User: The target is a UDP-N-acetylglucosamine kinase from the Parcubacteria group, possibly just one domain of it, and the binder is a nanobody.

Target sequence: MKTFILVMDGMSGAGKTTVTKLLLDKLPRTAHIGMDRIKKFISDFERGTIDNAIAREVTAVMARKYLDLGLSIIVDQPFKADDEVTAYNRMALDCAVPCYKFQLYADPDIALQRVIERTKANHGDLTEERAKRNISLFKPRADLGFEMIDTTDLKPEMAAKKILEKISHE

Starting nanobody: EVQLVESGGGLVQAGESLRLSCAASGSDSLFIRMGWYRQPPGKQREGVAAITLNGVISYAESVKGRFAISKANAKNTVYLQMNSLRPEDTAVYYCKVRQLLLEYWGQGTQVTVSS

The predicted pose of the binder on its target:
């Protein structure tokens, strides 16, 4: 299997975390990175434009370094801007690796219900108000090369299988 | 796609001031570094001033104390205030920004300072 970049985006409550975990269980030599982990390394992180930009920049540096060291990567984060997609497409070209891009989405009411149940079960820190906002702001980006996966009635294992089949086709 | 639009160049007399601006479009994110370079006639392009995401500023020694860089994050715009201009400041001035391991350049704006 050739080294690759996998971009994972999705609506809150669409199952991105579960699907990503299932992928990592089956994909050898693959680093799981994303801006949310980097935020925890900043002692006084403030939610907002500057610190979010710092986390995205550090994630891109980590991504390139893992590829240079011969590992595949899963970049698991929201992709808010066209220029982020451009940057990872260019990174893939420079490293001569494929770049696969997926967005998971679901019916907004189903997605919200999943977030509420998960928060209760895990004592999670994602507020219902923030989840509603994130769900309402989700934009499908097939125009940027994202393959869309509807998880409303699709089990996480089947979503992971679809992704694995795309990656292993090479 | 990131696009840079420069403005504010022109012809001035020595001792006068100009303010350059460079507006970035096509990105919802901030740049880790924004700056100005210049290419004098018959010479290589050289750095003039830069400002980082956190507001750290650097200047070339030849412009320190005369030029001031600033930015407006809400407008994704970087400025270069050029005071006490000298004929040797004559150059094409270029805006440069860096984001996510990529660099973007403006088309350049001419600054001409006459004696």
């Amino acid at each position: 299997m050739k080294t690759f970049i996998l971009v994972m985006d999705g609506m809150s409550g669409a199952g991105k975390t579960t699907v990503t975990k299932l992928l990592l269980d089956k994909l050898p030599r693959t680093a799981h990175i994303g801006m949310d982990r980097i935020k925890k390394f900043i002692s006084d992180f403030e939610r907002g434009t500057i610190d979010n930009a710092i986390a995205r920049e550090v994630t891109a540096v980590m991504a390139r370094k893992y590829l240079d060291l011969g590992l595949s990567i899963i970049v698991d984060q929201p992709f808010k801007a066209d220029d982020e997609v451009t940057a990872y497409n260019r990174m893939a070209l420079d490293c001569a690796v494929p770049c696969y891009k997926f967005q998971l989405y679901a019916d907004p009411d189903i997605a919200l219900q999943r977030v509420i149940e998960r928060t209760k079960a895990n004592h999670g820190d994602l507020t219902e108000e923030r989840a509603k906002r994130n769900i309402s702001l989700f934009k499908p980006r097939a125009d940027l090369g994202f393959e869309m996966i509807d998880t409303t009635d699709l089990k996480p294992e089947m979503a992971a299988k679809k992704i694995l089949e795309k990656i292993s086709h090479e | 796609e990131v696009q840079l639009v420069e403005s504010g160049g022109g012809l001035v007399q020595a001792g006068e001031s100009l303010r350059l601006s460079c507006a970035a479009s096509g990105s919802d994110s901030l740049f880790i570094r924004m700056g100005w370079y210049r290419q004098p006639p018959g010479k290589q392009r050289e750095g003039v001033a830069a400002i980082t995401l956190n507001g750290v500023i650097s200047y070339a020694e030849s412009v320190k104390g005369r030029f001031a860089i600033s930015k407006a994050n809400a407008k994704n715009t970087v400025y270069l205030q050029m005071n006490s201009l000298r004929p040797e400041d004559t150059a094409v001035y270029y805006c440069k920004v860096r984001q996510l391991l990529l660099e973007y350049w403006g088309q350049g704006t001419q600054v001409t300072v006459s004696s």

What is the binding site like?

Reply: It is mostly helical. One stretch of the target runs from Thr49 to Arg64 and another from Ala81, in a loop, to Asp94, both mixing nonpolar and charged side chains. The nanobody meets them with Ser27, Leu30 and Ile32 in CDR1, Leu53 in CDR2, and Gln99, Leu100, Leu101 and Leu102 in CDR3, numbered sequentially rather than by an antibody scheme. All structures and outcomes here are computed by structure prediction, and none is measured.

User: What does mutating the nanobody's Gln99 to Arg do?

Reply: It is predicted to strengthen binding. Gln99 hydrogen-bonds to the target's Asp83, whereas Arg forms salt bridges with both Asp83 and Glu84. A long, positive side chain probably suits this acidic patch better than a neutral amide. This variant becomes the reference, the best design so far, on which further mutations are made.

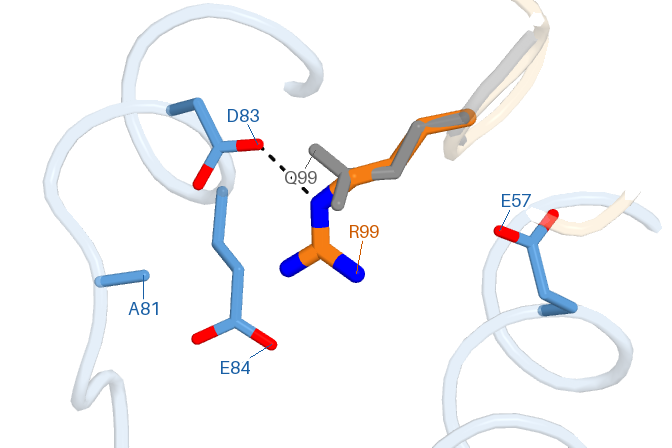
Gln99 to Arg near Asp83 and Glu84, with the old side chain in gray, the new one in orange and target residues in blue. Here and below, any dashes link polar atoms that lie close in one sampled model; some don't hold up in repeat predictions, and the text doesn't count them.

User: And Leu102 to Tyr?

Reply: Predicted binding is about the same. Tyr keeps the leucine's contacts with the target's Ala87 and Arg90 and adds hydrogen bonds to Asp94 and the backbone of Met91. Those bonds may only repay the cost of taking polar groups out of water. The reference keeps Leu102.

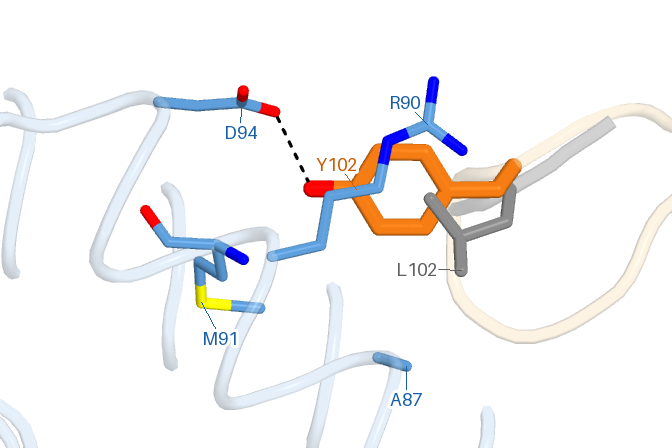
Leu102 to Tyr, with the target's Ala87, Arg90, Met91 and Asp94.

User: What about Leu102 to Ala?

Reply: This variant is predicted to bind more weakly and is set aside. Leucine lies against the target's Ala87 and Arg90, while alanine makes no lasting contact. The position seems to need enough length to reach that helix.

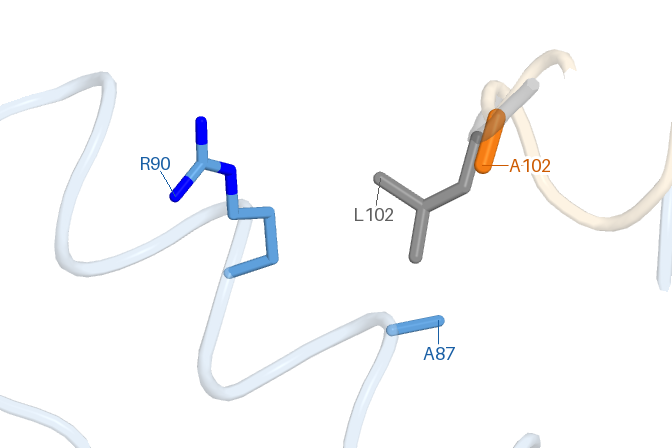
Leu102 to Ala, with the target's Ala87 and Arg90.

User: Suppose Leu53 to Ile is paired with Leu102 to Ile.

Reply: The pair leaves predicted binding essentially unchanged. In CDR2, residue 53 trades the target's Ala53 for Ile50 and keeps Ile54, which the nanobody's Ile32 now also touches. Ile102 covers Ala87 and Arg90 as leucine does. These similarly sized nonpolar side chains appear interchangeable, at least together, and the reference stays.

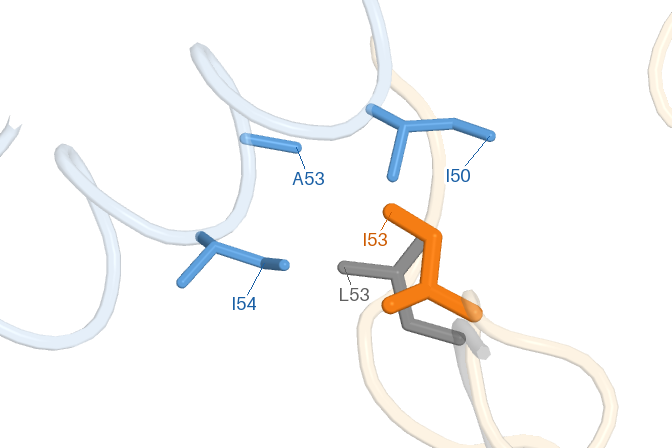
Leu53 to Ile, with the target's Ile50, Ala53 and Ile54.

User: How does Ile32 to Ala in CDR1 fare?

Reply: Tighter binding is predicted, and Ala32 joins the reference. Both side chains touch the target's Glu57, so the contacts alone don't explain the gain. Possibly a methyl group fits beside the charged glutamate with less crowding than a branched, greasy side chain.

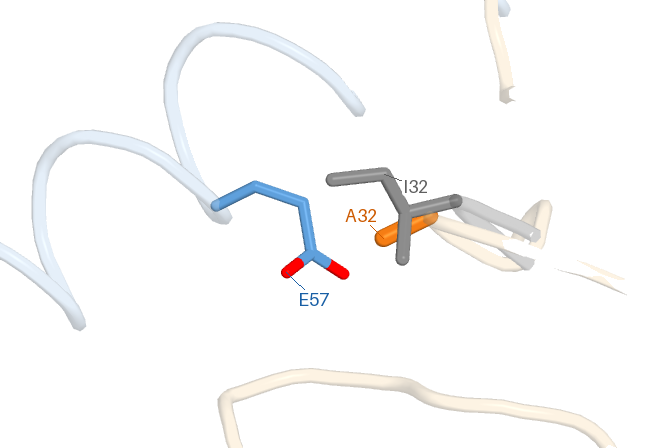
Ile32 to Ala, with the target's Glu57.

User: What happens with Leu30 to Pro plus Ala32 to Val?

Reply: Together they are predicted to weaken binding, so neither is kept. Leu30 rests against the target's Thr49 and Ile50; proline keeps Thr49 but exchanges Ile50 for Ala53, and it also restricts the loop's backbone. Val32 still meets Glu57, with more bulk. Either mutation could be responsible.

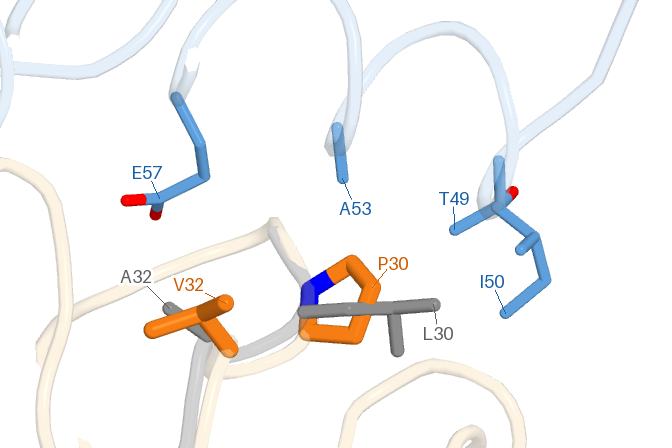
Leu30 to Pro and Ala32 to Val, with the target's Thr49, Ile50, Ala53 and Glu57.

User: And Leu101 to Ile in CDR3?

Reply: The prediction is weaker binding, and Leu101 stays. Isoleucine retains the target's Ala60, Val61 and Arg64 and even reaches Met91, so no lost contact accounts for the result. Branching next to the backbone may sit less comfortably in this version of the loop.

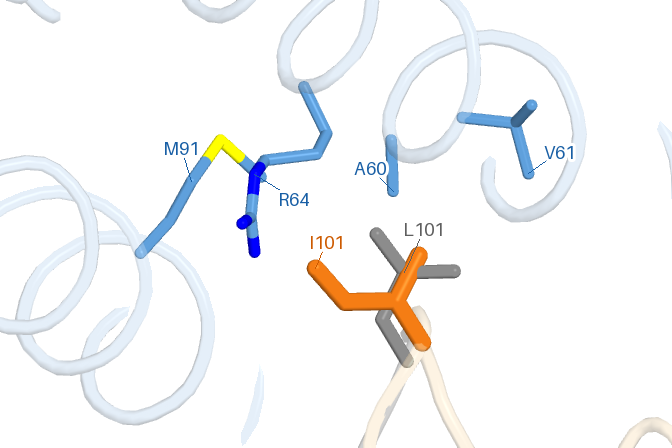
Leu101 to Ile, with the target's Ala60, Val61, Arg64 and Met91.

User: What does Leu102 to Tyr do now that Ala32 is present?

Reply: Again it makes no real difference to predicted binding. Tyr holds the target's Ala87 and Arg90 and hydrogen-bonds to Asp94 and the Met91 backbone, but gives up a contact that leucine makes with Thr86 in this reference. The exchange looks even, and Leu102 remains.

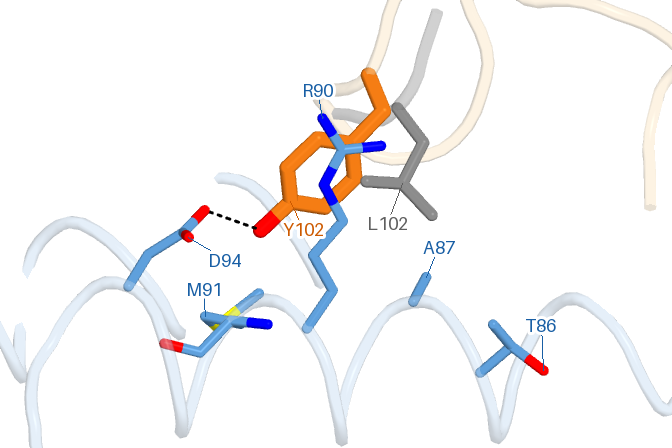
Leu102 to Tyr, with the target's Thr86, Ala87, Arg90, Met91 and Asp94.

User: What about Ser29 to Gly with Asn54 to Gly?

Reply: This variant is predicted to bind more tightly and becomes the reference. Residue 29 in CDR1 has no stable target contact either way, and residue 54 in CDR2 only grazes Ile50 before and after. The nanobody's Leu30, however, gains the target's Ala53. Glycine allows backbone angles that other residues disfavor, so the loops may settle better, though neither mutation can be credited separately.

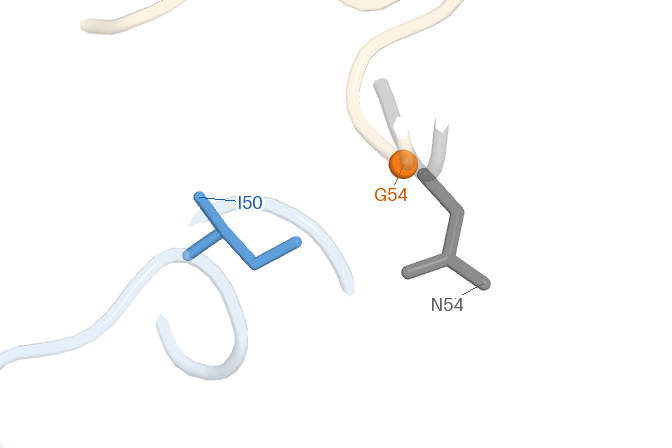
Asn54 to Gly, with the target's Ile50.

User: With those glycines in place, how does Leu101 to Ile do?

Reply: It is still predicted to weaken binding and is not adopted. As before, it adds the target's Met91 to Ala60, Val61 and Arg64. Touching more residues need not mean fitting them better.

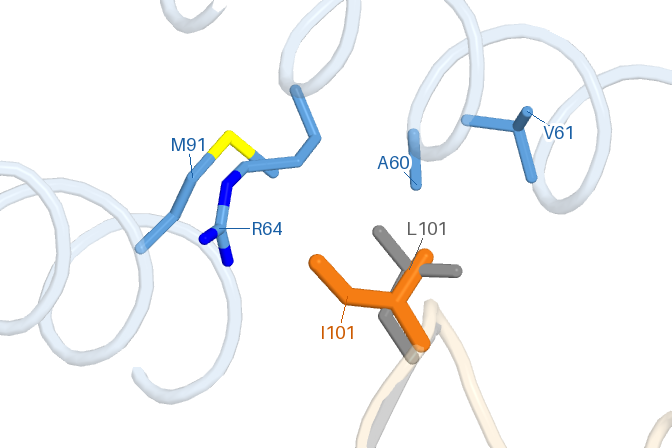
Leu101 to Ile, shown against the target's Ala60, Val61, Arg64 and Met91.

User: And Val56 to Arg in CDR2?

Reply: Predicted binding holds about level. Neither side chain engages the target, so the new charge has no partner there. The nanobody's Leu30 loses the target's Ala53 and its Leu53 loses Ile50, apparently at little cost. The reference keeps Val56.

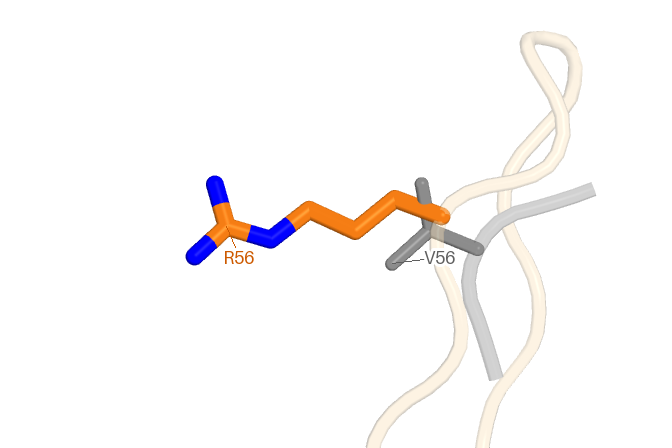
Val56 to Arg, with no target residue close enough to be drawn.

User: What if Thr52 to Ser accompanies Leu101 to Ile?

Reply: The combination is predicted to bind more weakly and is dropped. Residue 52 in CDR2 makes no consistent target contact as Thr or Ser, and Ile101 again adds Met91 to the leucine's partners. The result resembles that of Ile101 alone, suggesting that Ser52 does not compensate for it.

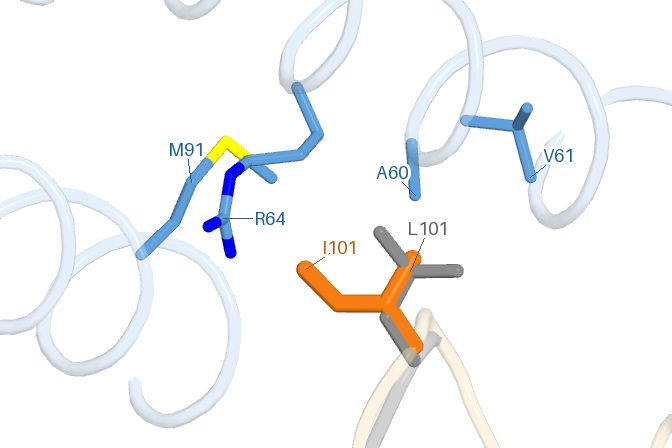
Leu101 to Ile, with Ala60, Val61, Arg64 and Met91 of the target.

User: How about Arg33 to Ser?

Reply: No appreciable change in binding is predicted, and Arg33 stays. This CDR1 residue lacks a firm target contact in either form. The nanobody's Leu53 slips away from the target's Ile50, which again seems to matter little.

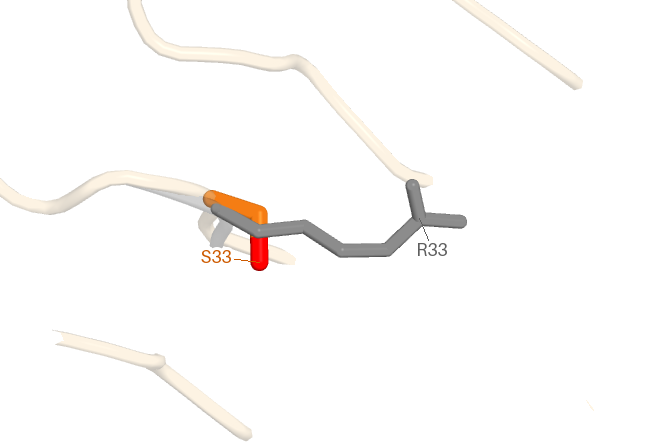
Arg33 to Ser, with no target residue near enough to be drawn.

User: What do Arg98 to Glu, Leu101 to Ile and Leu102 to Tyr do together?

Reply: They are predicted to strengthen binding, and all three enter the reference. Arg98 has no regular target contact, and Glu98 only brushes the target's Glu57. Ile101 adds Met91, while Tyr102 gives up Thr86 and hydrogen-bonds to Asp94 and the Met91 backbone. The nanobody's Leu53 loses Ile50.

Alone, Ile101 is predicted to be unfavorable and Tyr102 neutral. They may cooperate around Met91, or the charge reversal at 98 may alter how CDR3 sits. Glu98 is not tested alone, and its contacts offer no explanation, so the gain belongs to the set.

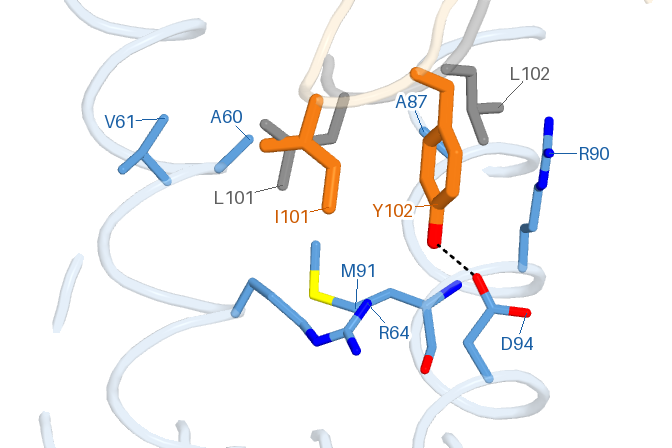
Leu101 to Ile and Leu102 to Tyr, with the target's Ala60, Val61, Arg64, Ala87, Arg90, Met91 and Asp94.

User: What is the effect of Ala32 to Arg?

Reply: It is predicted to weaken binding, so Ala32 remains. Arginine forms a salt bridge with the target's Glu57, and the nanobody's Ser27 and Leu53 gain contact with Asp83 and Ile50, respectively. But its Leu30 loses Thr49, and its Leu100 loses Arg56 and Ala87. The long side chain seems to disturb neighboring packing more than the charge pairing can repay.

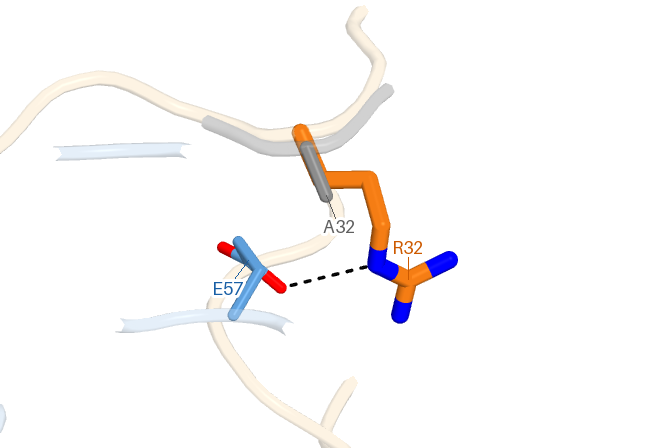
Ala32 to Arg, with the target's Glu57.

User: And Ile101 to Tyr with Tyr102 to Gln?

Reply: This variant is predicted to bind far more weakly and is discarded. Tyr101 keeps the target's Val61 and Arg64 but loses Ala60 and Met91, perhaps because the ring cannot nestle between the helices. Gln102 still touches Ala87 and Arg90, but swaps the hydrogen bonds to Met91 and Asp94 for one to the Ala87 backbone. Elsewhere, the nanobody's Asp28 loses Ala81 and its Arg99 gains a salt bridge with Glu84. How the loss divides between the mutations is unknown.

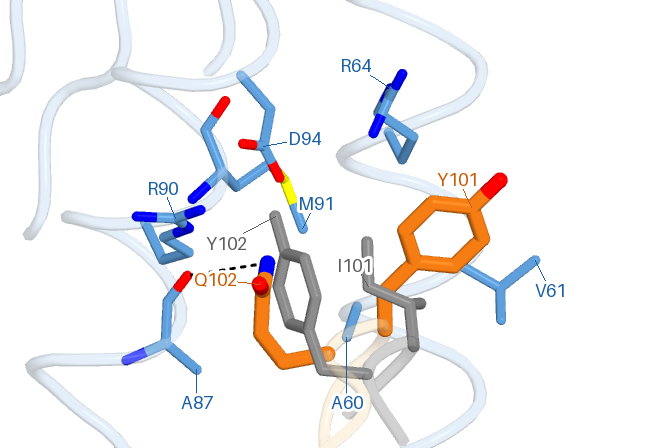
Ile101 to Tyr and Tyr102 to Gln, with the target's Ala60, Val61, Arg64, Ala87, Arg90, Met91 and Asp94.

User: What does Leu100 to Gly do?

Reply: Much weaker binding is predicted, and Leu100 is retained. Leucine spans both stretches of the target, touching Arg56, Glu57, Ala60, Glu84 and Ala87. Glycine preserves only the backbone hydrogen bond to Glu57. The nanobody's Ser27 also loses its hydrogen bond to Asp83 and its Leu30 loses Thr49, while its Val2 picks up Asp83 and its Leu53 picks up Ile50. The leucine side chain appears to anchor the interface.

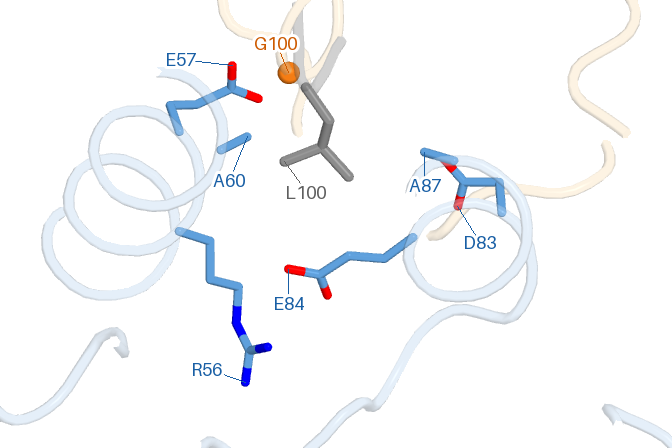
Leu100 to Gly, with the target's Arg56, Glu57, Ala60, Asp83, Glu84 and Ala87.

User: And Ala32 to Tyr?

Reply: The variant is predicted to bind more weakly, leaving the reference as it is. Tyr touches the target's Glu57 just as Ala does and finds no new partner. The contacts show no cause, but crowding would fit the results with Ile and Arg here.

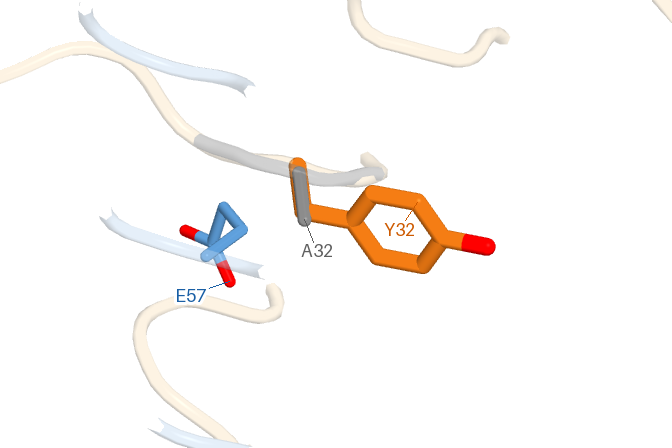
Ala32 to Tyr, with Glu57 of the target.

User: Which design comes out best overall?

Reply: The current reference, which carries Ser29 to Gly, Ile32 to Ala, Asn54 to Gly, Arg98 to Glu, Gln99 to Arg, Leu101 to Ile and Leu102 to Tyr. It is predicted to bind far more tightly than the starting nanobody, with a confidently modelled interface.

Final nanobody: EVQLVESGGGLVQAGESLRLSCAASGSDGLFARMGWYRQPPGKQREGVAAITLGGVISYAESVKGRFAISKANAKNTVYLQMNSLRPEDTAVYYCKVERLIYEYWGQGTQVTVSS

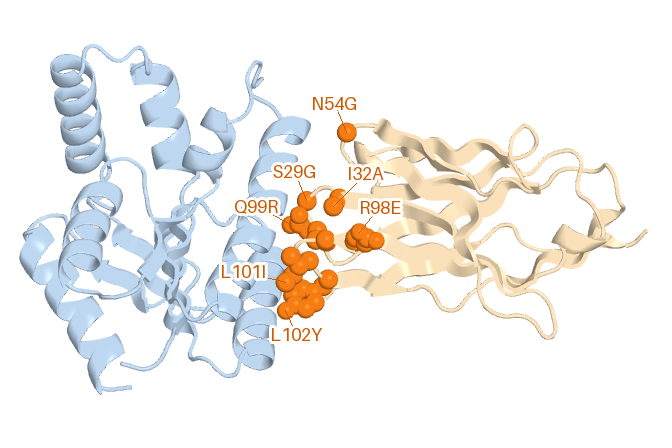
The whole final complex, with the target in pale blue, the nanobody in pale orange and side chains that differ from the start as orange spheres.

User: So what does this target want from a binder?

Reply: The predictions favor an interface carried by CDR3. Position 99 suits a positive side chain facing the target's Asp83 and Glu84, and position 100 a leucine bridging the helices. Position 101 suits an aliphatic residue against Ala60, Val61 and Arg64: Leu, or Ile when accompanied by Glu98 and Tyr102. Position 102 needs enough bulk to cover Ala87 and Arg90, with Tyr also reaching Met91 and Asp94.

Around that core, they favor a small residue at 32 beside the target's Glu57 and the glycine pair at 29 and 54, while the nanobody's Leu30 and Leu53 cover the surface from Thr49 to Ile54. They disfavor stripping the side chain from 100 or 102, enlarging 32 even for a salt bridge, and combining Tyr101 with Gln102 or Pro30 with Val32.